Q: The target is a HEPN domain-containing protein from Bacteroidota: MKERAYAFFNEAIKKVNEANEELCRPEEDVVTYSVCKNAQFAIENYLKGFLLNNGKDPSNFNTIDSLYKECKAINAKFKDIDLSDFSCKSHQIDSRYCNEVTKVSNCFDIADNLDTFFRREKIIS

The starting nanobody binder is: EVQLVESGGGVVQPGRSLRLSCAASGFGFQYFRLHWVRQAPGKGLEWIGYITGLGKTGYNPSLKSLVTISRDDSTNTLYLQMNSLRAEDTAIYYCAKGTWPFLPELTPGHSGYWGKGTLVTVSS

Backbone model:
């Protein structure tokens, strides 16, 4: 149980770091699709790891929105990581349409904020 | 709703120091990466630096010896300390929430996550 939750957290940390490294490249070299994709994977893995660490089967939740709602039901502090501007209810991030910098920014912001939240709340070290 | 309000700008003589503040509300301030950005007259936006919710900073290499970014999570306030000010530091200074400054196609009003700015004029 905890070892499987740890696997989710390690994958999330890896993906958010990859997204951050891409953002820090020279502007003309940044692949915004890669940032968004890695951030989305990080968000999913952080939330799945949290659910598993709290005795919930994350395989029953197929969207970031459904994962988030369950995480918030377990720990109300998740309200501080607001997903209202994340396009999770109407849009998936798609490589052919990932030219909208607002979607890329919001996606990374959520992943970055979750990493900080998890560390400050001592969910991960 | 998210609010970011910059203050501390004004007219200052060259060589002096100035500390800008950004009062934040409406979000979990302690978790968010925050940035300072400036726009000189007739120029584009110039990223100054960031500070994470864990206190890690990163700076524009051209400015890193002149600026220090800090935050006070107990008062939800972001700070920019600027030293040895020069005429070329005359600009509107903005605080911003999130990753916005790494994606230069975004403007201050694009995401709705930045302040109105505070004007710093460095003049004899």
């Amino acid at each position: 149980m905890k070892e499987r939750a740890y696997a989710f957290f390690n994958e999330a940390i890896k993906k958010v770091n990859e997204a951050n490294e891409e953002l820090c490249r020279p502007e003309e070299d940044v692949v915004t699709y890669s940032v968004c994709k890695n951030a989305q994977f990080a968000i999913e893995n952080y939330l799945k790891g949290f659910l598993l660490n709290n005795g919930k089967d994350p395989s029953n939740f197929n969207t970031i929105d459904s994962l988030y709602k369950e995480c918030k039901a377990i720990n109300a502090k998740f309200k501080d990581i607001d997903l209202s501007d994340f396009s999770c209810k109407s849009h998936q991030i798609d490589s052919r349409y990932c030219n909208e910098v607002t979607k890329v920014s919001n996606c990374f912001d959520i992943a970055d904020n979750l990493d900080t939240f998890f560390r400050r709340e001592k969910i991960i070290s | 709703e998210v609010q970011l309000v910059e203050s501390g700008g004004g007219v200052v003589q060259p060589g002096r120091s100035l500390r800008l503040s950004c009062a934040a509300s409406g979000f979990g301030f302690q978790y968010f990466r925050l940035h300072w950005v400036r726009q000189a007259p007739g120029k584009g936006l110039e990223w100054i630096g960031y500070i994470t919710g864990l206190g890690k900073t990163g700076y524009n290499p051209s400015l890193k010896s002149l600026v220090t970014i800090s935050r006070d999570d107990s008062t939800n306030t972001l700070y920019l300390q600027m030293n040895s000010l020069r005429a070329e530091d005359t600009a509107i200074y903005y605080c911003a929430k999130g990753t916005w400054p790494f994606l230069p196609e975004l403007t201050p009003g694009h995401s709705g996550y930045w302040g109105k700015g505070t004007l710093v004029t460095v003049s004899s």

A: All structures and binding effects here are computed predictions that only experiments could confirm.

Q: Numbering sequentially along each chain, what does the binder substitution G53I do?

A: It is predicted to be severely damaging. In CDR2, the backbone of Gly53 hydrogen-bonds to the target's Arg120, whereas the isoleucine mutant cannot be placed reliably on the target. Such a close backbone approach may leave little room for a side chain.

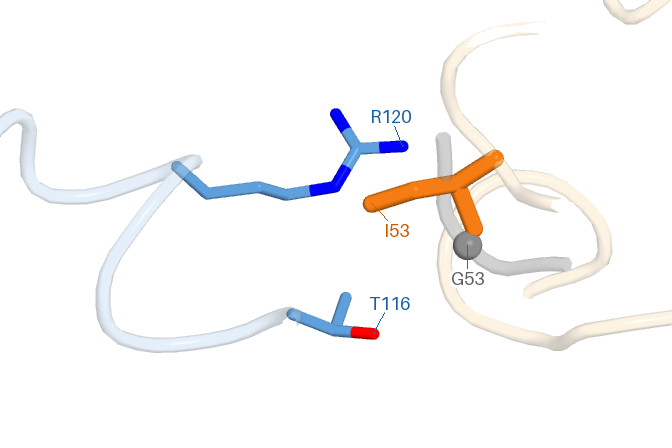
G53I near target Thr116 and Arg120, with the old residue gray, the new one orange and target residues blue. The close-ups each come from a single predicted structure, whose polar contacts are dashed; the text goes by what most predictions agree on, which may be fewer bonds.

Q: What about Y31N with P104Q?

A: The pair is predicted to be damaging. Tyr31 in CDR1 rests against the target's Asp80, Ile81, Thr116, Phe117 and Arg120 and hydrogen-bonds to Glu121, while the smaller asparagine only grazes that patch. Position 104 in CDR3 makes no lasting contact either way, so the lost ring is the likelier cause, though it is not isolated.

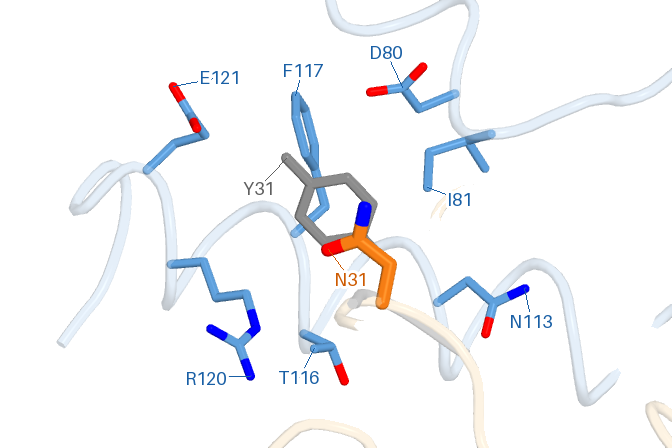
Y31N among target Asp80, Ile81, Thr116, Phe117, Arg120 and Glu121.

Q: How does G28Y fare?

A: This substitution is predicted to be advantageous, and the mutant becomes the working design. Gly28 in CDR1 hardly reaches the target's Asp80, but tyrosine lies against it and forms a hydrogen bond. The binder's Tyr31 also gains contact with target Asn113. These gains seem to outweigh hydrogen bonds lost to target Glu121 and Asp85.

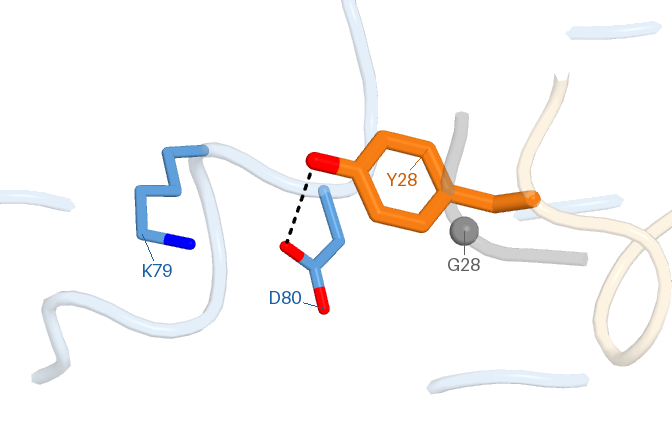
G28Y beside target Lys79 and Asp80.

Q: And R33Y?

A: It is predicted to be highly damaging. Arg33 in CDR1 forms a salt bridge with the target's Asp112, hydrogen-bonds to Asn20 and leans on Phe108. Tyrosine has no positive charge to pair with the aspartate, which may be why no convincing complex emerges.

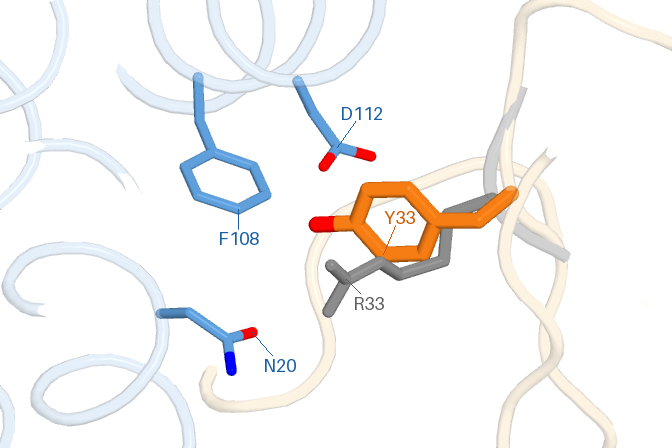
R33Y overlaid on the earlier pose, with target Asn20, Phe108 and Asp112.

Q: What happens with G53M and E105N together?

A: The prediction is severely damaging, with no dependable binding position. Gly53 normally bonds to the target's Arg120, while Glu105 in CDR3 touches target Thr102 and hydrogen-bonds to Ser105. Crowding at position 53 would fit the isoleucine result, but either substitution could contribute.

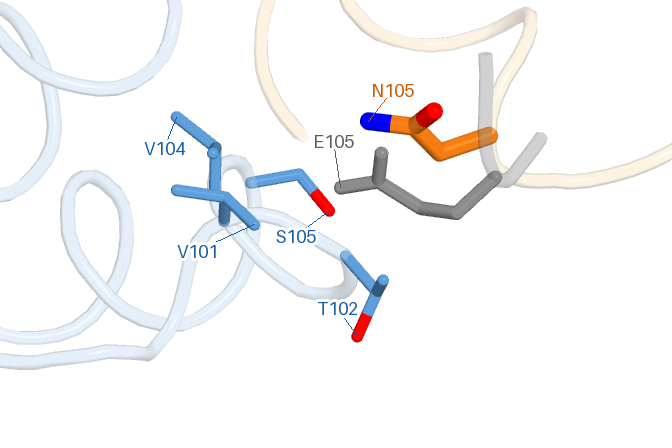
E105N near target Val101, Thr102, Val104 and Ser105.

Q: What of Y28G with T99P?

A: This mutant is predicted to be damaging. Glycine gives up the contact with target Asp80. In CDR3, Thr99 touches the target's Ser105 and Phe108 and hydrogen-bonds through its backbone to Asp109. Proline, which has no backbone amide hydrogen to donate, keeps only the Ser105 contact. The two effects cannot be separated.

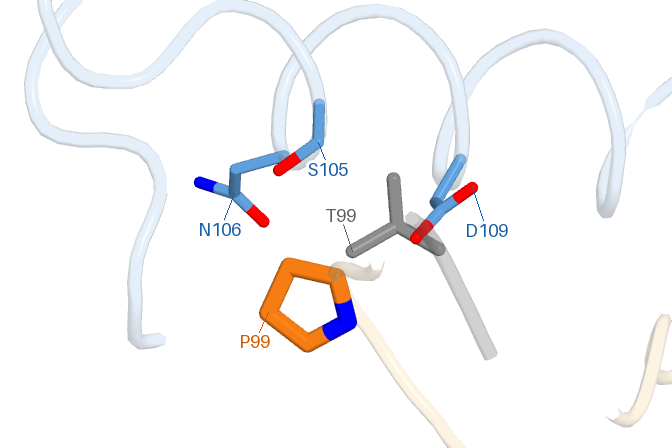
T99P with target Ser105, Asn106 and Asp109.

Q: How does Q30E compare?

A: It is predicted to be damaging. Gln30 in CDR1 lies against the target's Arg120, and glutamate keeps that contact and adds a backbone hydrogen bond. The binder's Thr99 loses its bond to target Asp109, but the local contacts do not explain the decline.

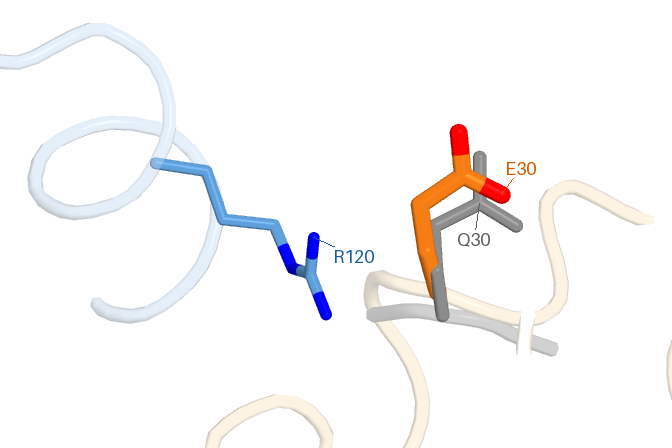
Q30E beside target Arg120.

Q: And K56R with T99A?

A: Together they are predicted to be tolerated, leaving the working design as it is. Lys56 in CDR2 has no stable partner, and arginine there brings a positive charge near the target's Arg119. Ala99 loses contact with target Phe108 but still touches Ser105 and keeps the backbone bond to Asp109, suggesting that threonine's side chain is dispensable.

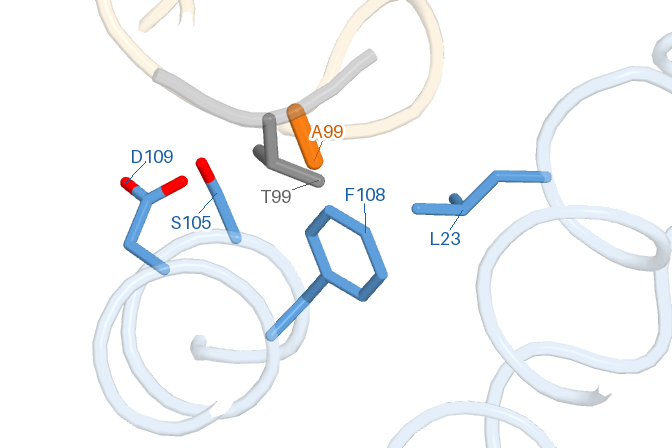
T99A with target Leu23, Ser105, Phe108 and Asp109.

Q: What do Q30W and L103Y do?

A: They are predicted to be very damaging. Gln30 sits against the target's Arg120, and Leu103 in CDR3 nestles among target Leu23, Val104 and Ser105. With two bulkier aromatics, the binder has no trustworthy placement. Either ring might be too large for its site.

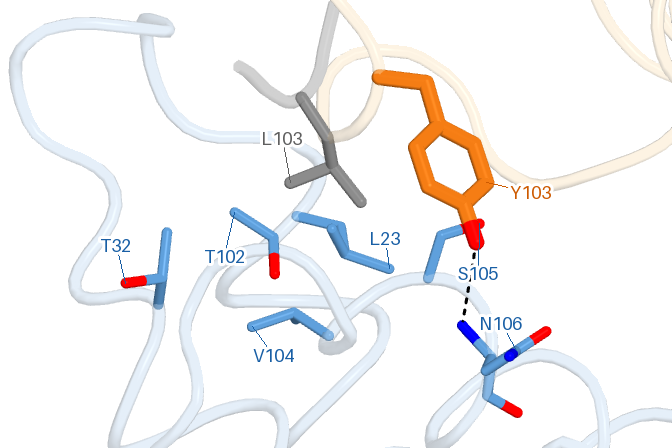
L103Y near target Leu23, Thr32, Val104 and Ser105.

Q: What about G98P with T99H?

A: This CDR3 pair is predicted to be strongly damaging. Position 98 only brushes the target's Asp109 before and after. His99 touches target Leu23 and Phe108 but loses the Ser105 contact and the backbone bond to Asp109. The binder's Trp100 gains contacts with target Val35, Val104 and Ser105, so the loop may be rearranging unfavorably.

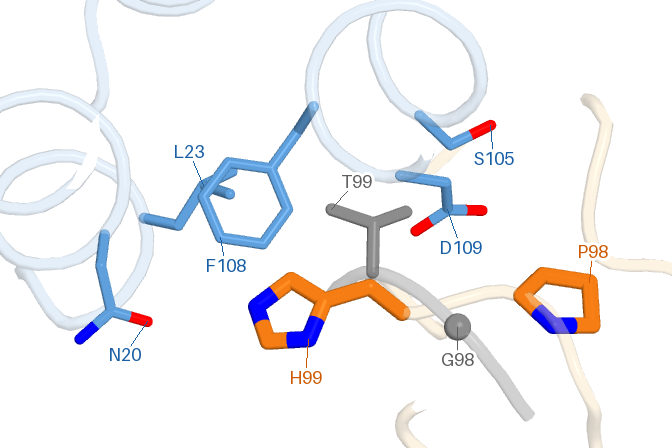
G98P and T99H with target Leu23, Ser105, Phe108 and Asp109.

Q: How does L54Q turn out?

A: It is predicted to be severely damaging. Leu54 in CDR2 lies against the target's Thr116 and Arg119. Glutamine keeps both contacts and adds hydrogen bonds to Asp115 and Thr116, so the contacts alone do not explain the result. Possibly those bonds fail to repay the cost of stripping water from a polar amide.

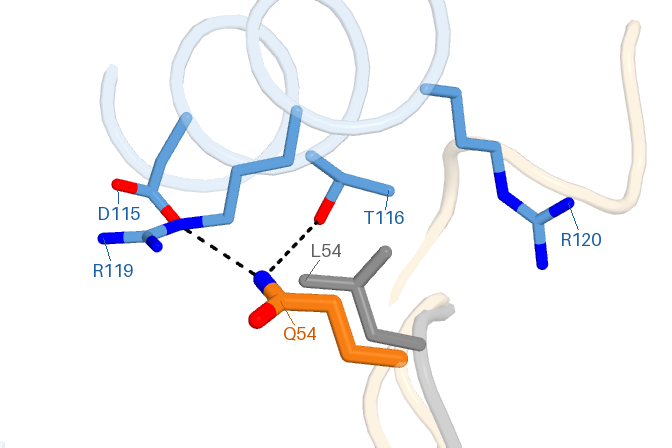
L54Q among target Asp115, Thr116, Arg119 and Arg120.

Q: And F32Q?

A: The substitution is predicted to be advantageous and joins Tyr28 in the working design. Phe32 in CDR1 presses on the target's Asp109 and Asn113, whereas glutamine hydrogen-bonds to both. An amide probably suits these polar partners better than a nonpolar ring, even though the binder's Thr99 loses its bond to Asp109.

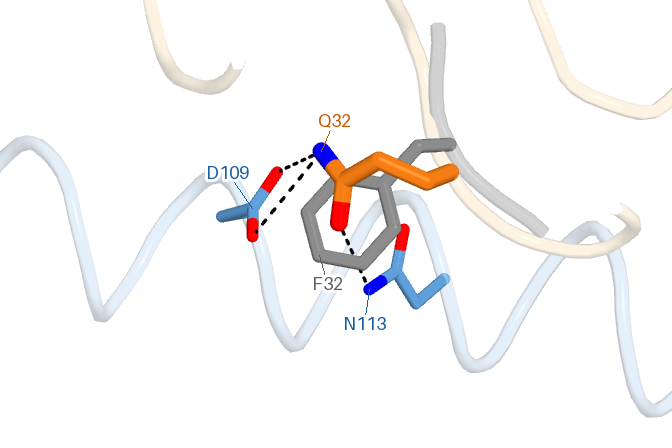
F32Q beside target Asp109 and Asn113.

Q: What comes of R33Y with F102R?

A: The combination is predicted to be highly damaging and yields no credible complex. It removes Arg33's salt bridge to target Asp112, along with the Phe102 ring in CDR3 that touches target Leu23, Thr32 and Val104. Given its earlier result, R33Y could be enough to explain this.

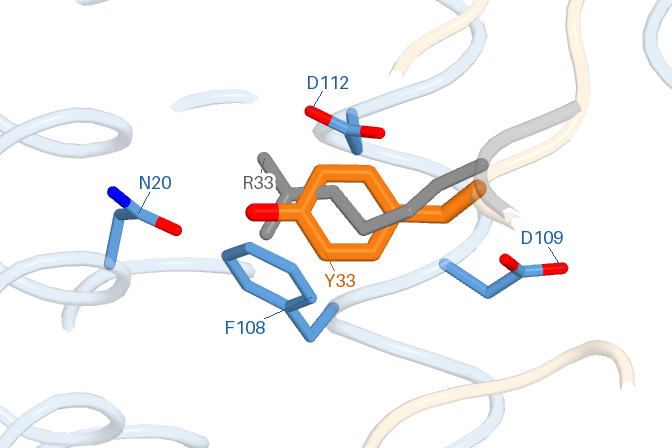
R33Y overlaid on the earlier pose, with target Asn20, Phe108, Asp109 and Asp112.

Q: What does F102K do?

A: It is predicted to be tolerated, and the working design is unchanged. Lysine gives up the ring's contacts, hydrogen-bonds to the target backbone at Leu23, Cys24 and Arg25, and lies along Glu27. This looks like an even trade of nonpolar packing for polar bonds.

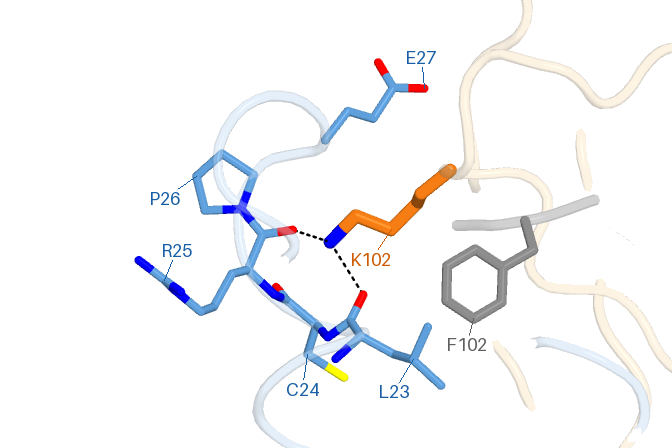
F102K with target Leu23, Cys24, Arg25, Pro26 and Glu27.

Q: And T99A combined with F102K?

A: This pair is predicted to be advantageous, so both enter the working design. Ala99 drops threonine's contacts with the target's Leu23, Ser105 and Phe108. Lys102 bonds to the backbone of target Arg25 and Pro26 and touches Glu27 and Val30. The binder's Trp100 gains contact with target Phe108, and its Leu103 with target Leu23. Since F102K alone is neutral, the smaller alanine may help the lysine-bearing loop settle.

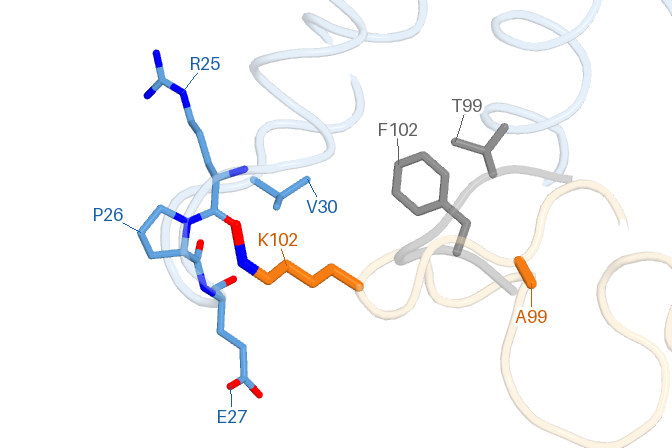
F102K and T99A, with target Arg25, Pro26, Glu27 and Val30.

Q: How about Y28G with E105L?

A: They are predicted to be tolerated, but are not carried forward. Gly28 loses the hydrogen bond to target Asp80, and Leu105 loses glutamate's contacts with target Lys103, Val104 and Ser105. At the target's Arg120, binder Leu54 gains a contact while Gln30 loses a backbone bond. The contacts do not explain why these losses cost so little.

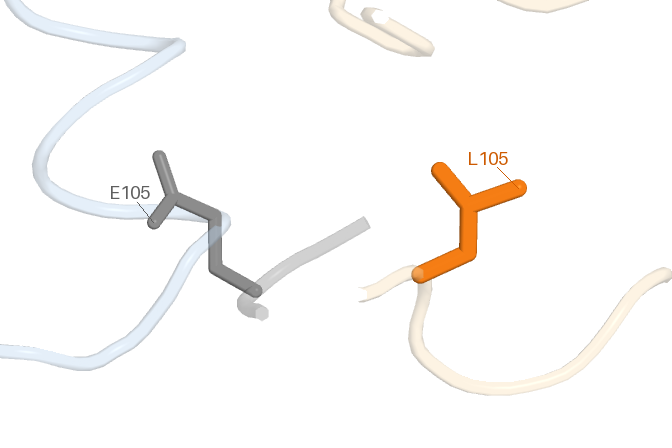
E105L, with no target residue close enough to be drawn.

Q: What is the effect of Y28I with Y31R?

A: It is predicted to be very damaging. Ile28 lets go of the target's Asp80, and Arg31 leaves tyrosine's broad patch, merely skimming target Asp109 as the binder adopts a different pose. This again points to a need for the Tyr31 ring, although neither substitution is isolated.

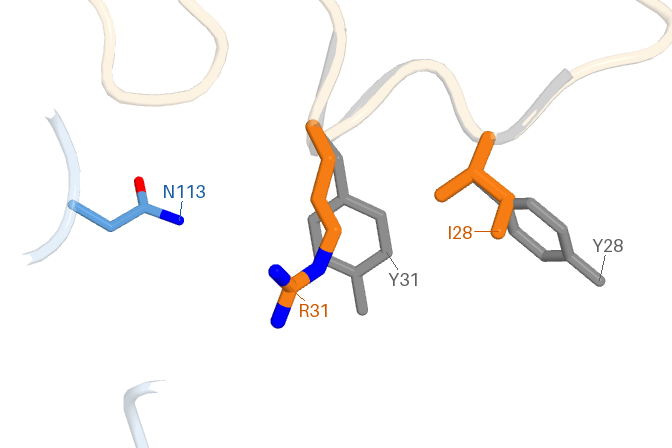
Y28I and Y31R with target Asn113.

Q: And Y50R?

A: This mutant is predicted to be damaging. Tyr50 in CDR2 lightly brushes the target's Asn20 and Cys24, while arginine finds no lasting partner. The binder's Tyr31 gains a bond to target Asp80, but Lys102 loses its bond to target Arg25 and its contact with Val30, suggesting an indirect disturbance of CDR3.

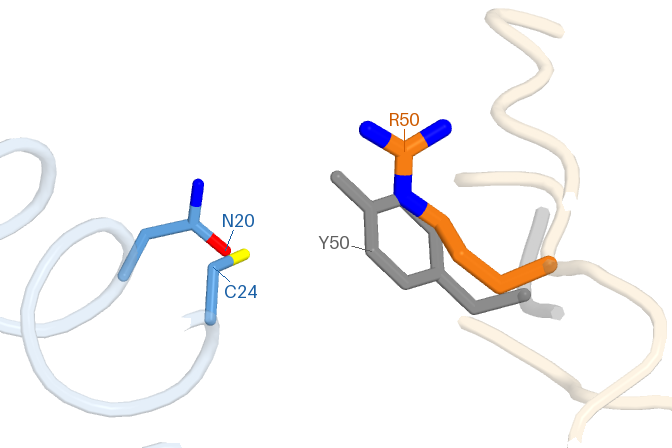
Y50R near target Asn20 and Cys24.

Q: Which design ranks highest overall?

A: The one carrying G28Y, F32Q, T99A and F102K, a set predicted to be strongly advantageous over the start: EVQLVESGGGVVQPGRSLRLSCAASGFYFQYQRLHWVRQAPGKGLEWIGYITGLGKTGYNPSLKSLVTISRDDSTNTLYLQMNSLRAEDTAIYYCAKGAWPKLPELTPGHSGYWGKGTLVTVSS

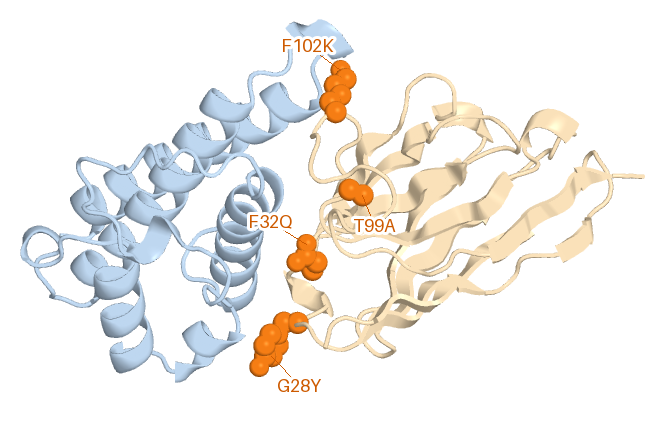
The whole complex, with the target pale blue, the binder pale orange and side chains that differ from the start as orange spheres.

Q: What does this target want from a binder?

A: The predictions favor a close fit around the target's Arg120, held by the binder's Gln30, Tyr31 and Gly53 and a salt bridge from framework Asp73. They favor positively charged Arg33 opposite target Asp112, nonpolar Leu54 against target Thr116 and Arg119, and a Gln32 amide bonding to target Asp109 and Asn113. In CDR3, they favor small Ala99 together with Lys102 reaching the target's loop backbone, while Trp100 and Leu103 cover the nonpolar surface around target Leu23. Tyr28 helps when introduced, though its loss alongside Glu105 is tolerated.

They disfavor bulk at binder position 53, tyrosine at 33, glutamine at 54, glutamate at 30 and arginine at 50. On the weaker evidence of paired substitutions, they also discourage replacing Tyr31, placing proline at 98 or 99, and putting large rings at both 30 and 103.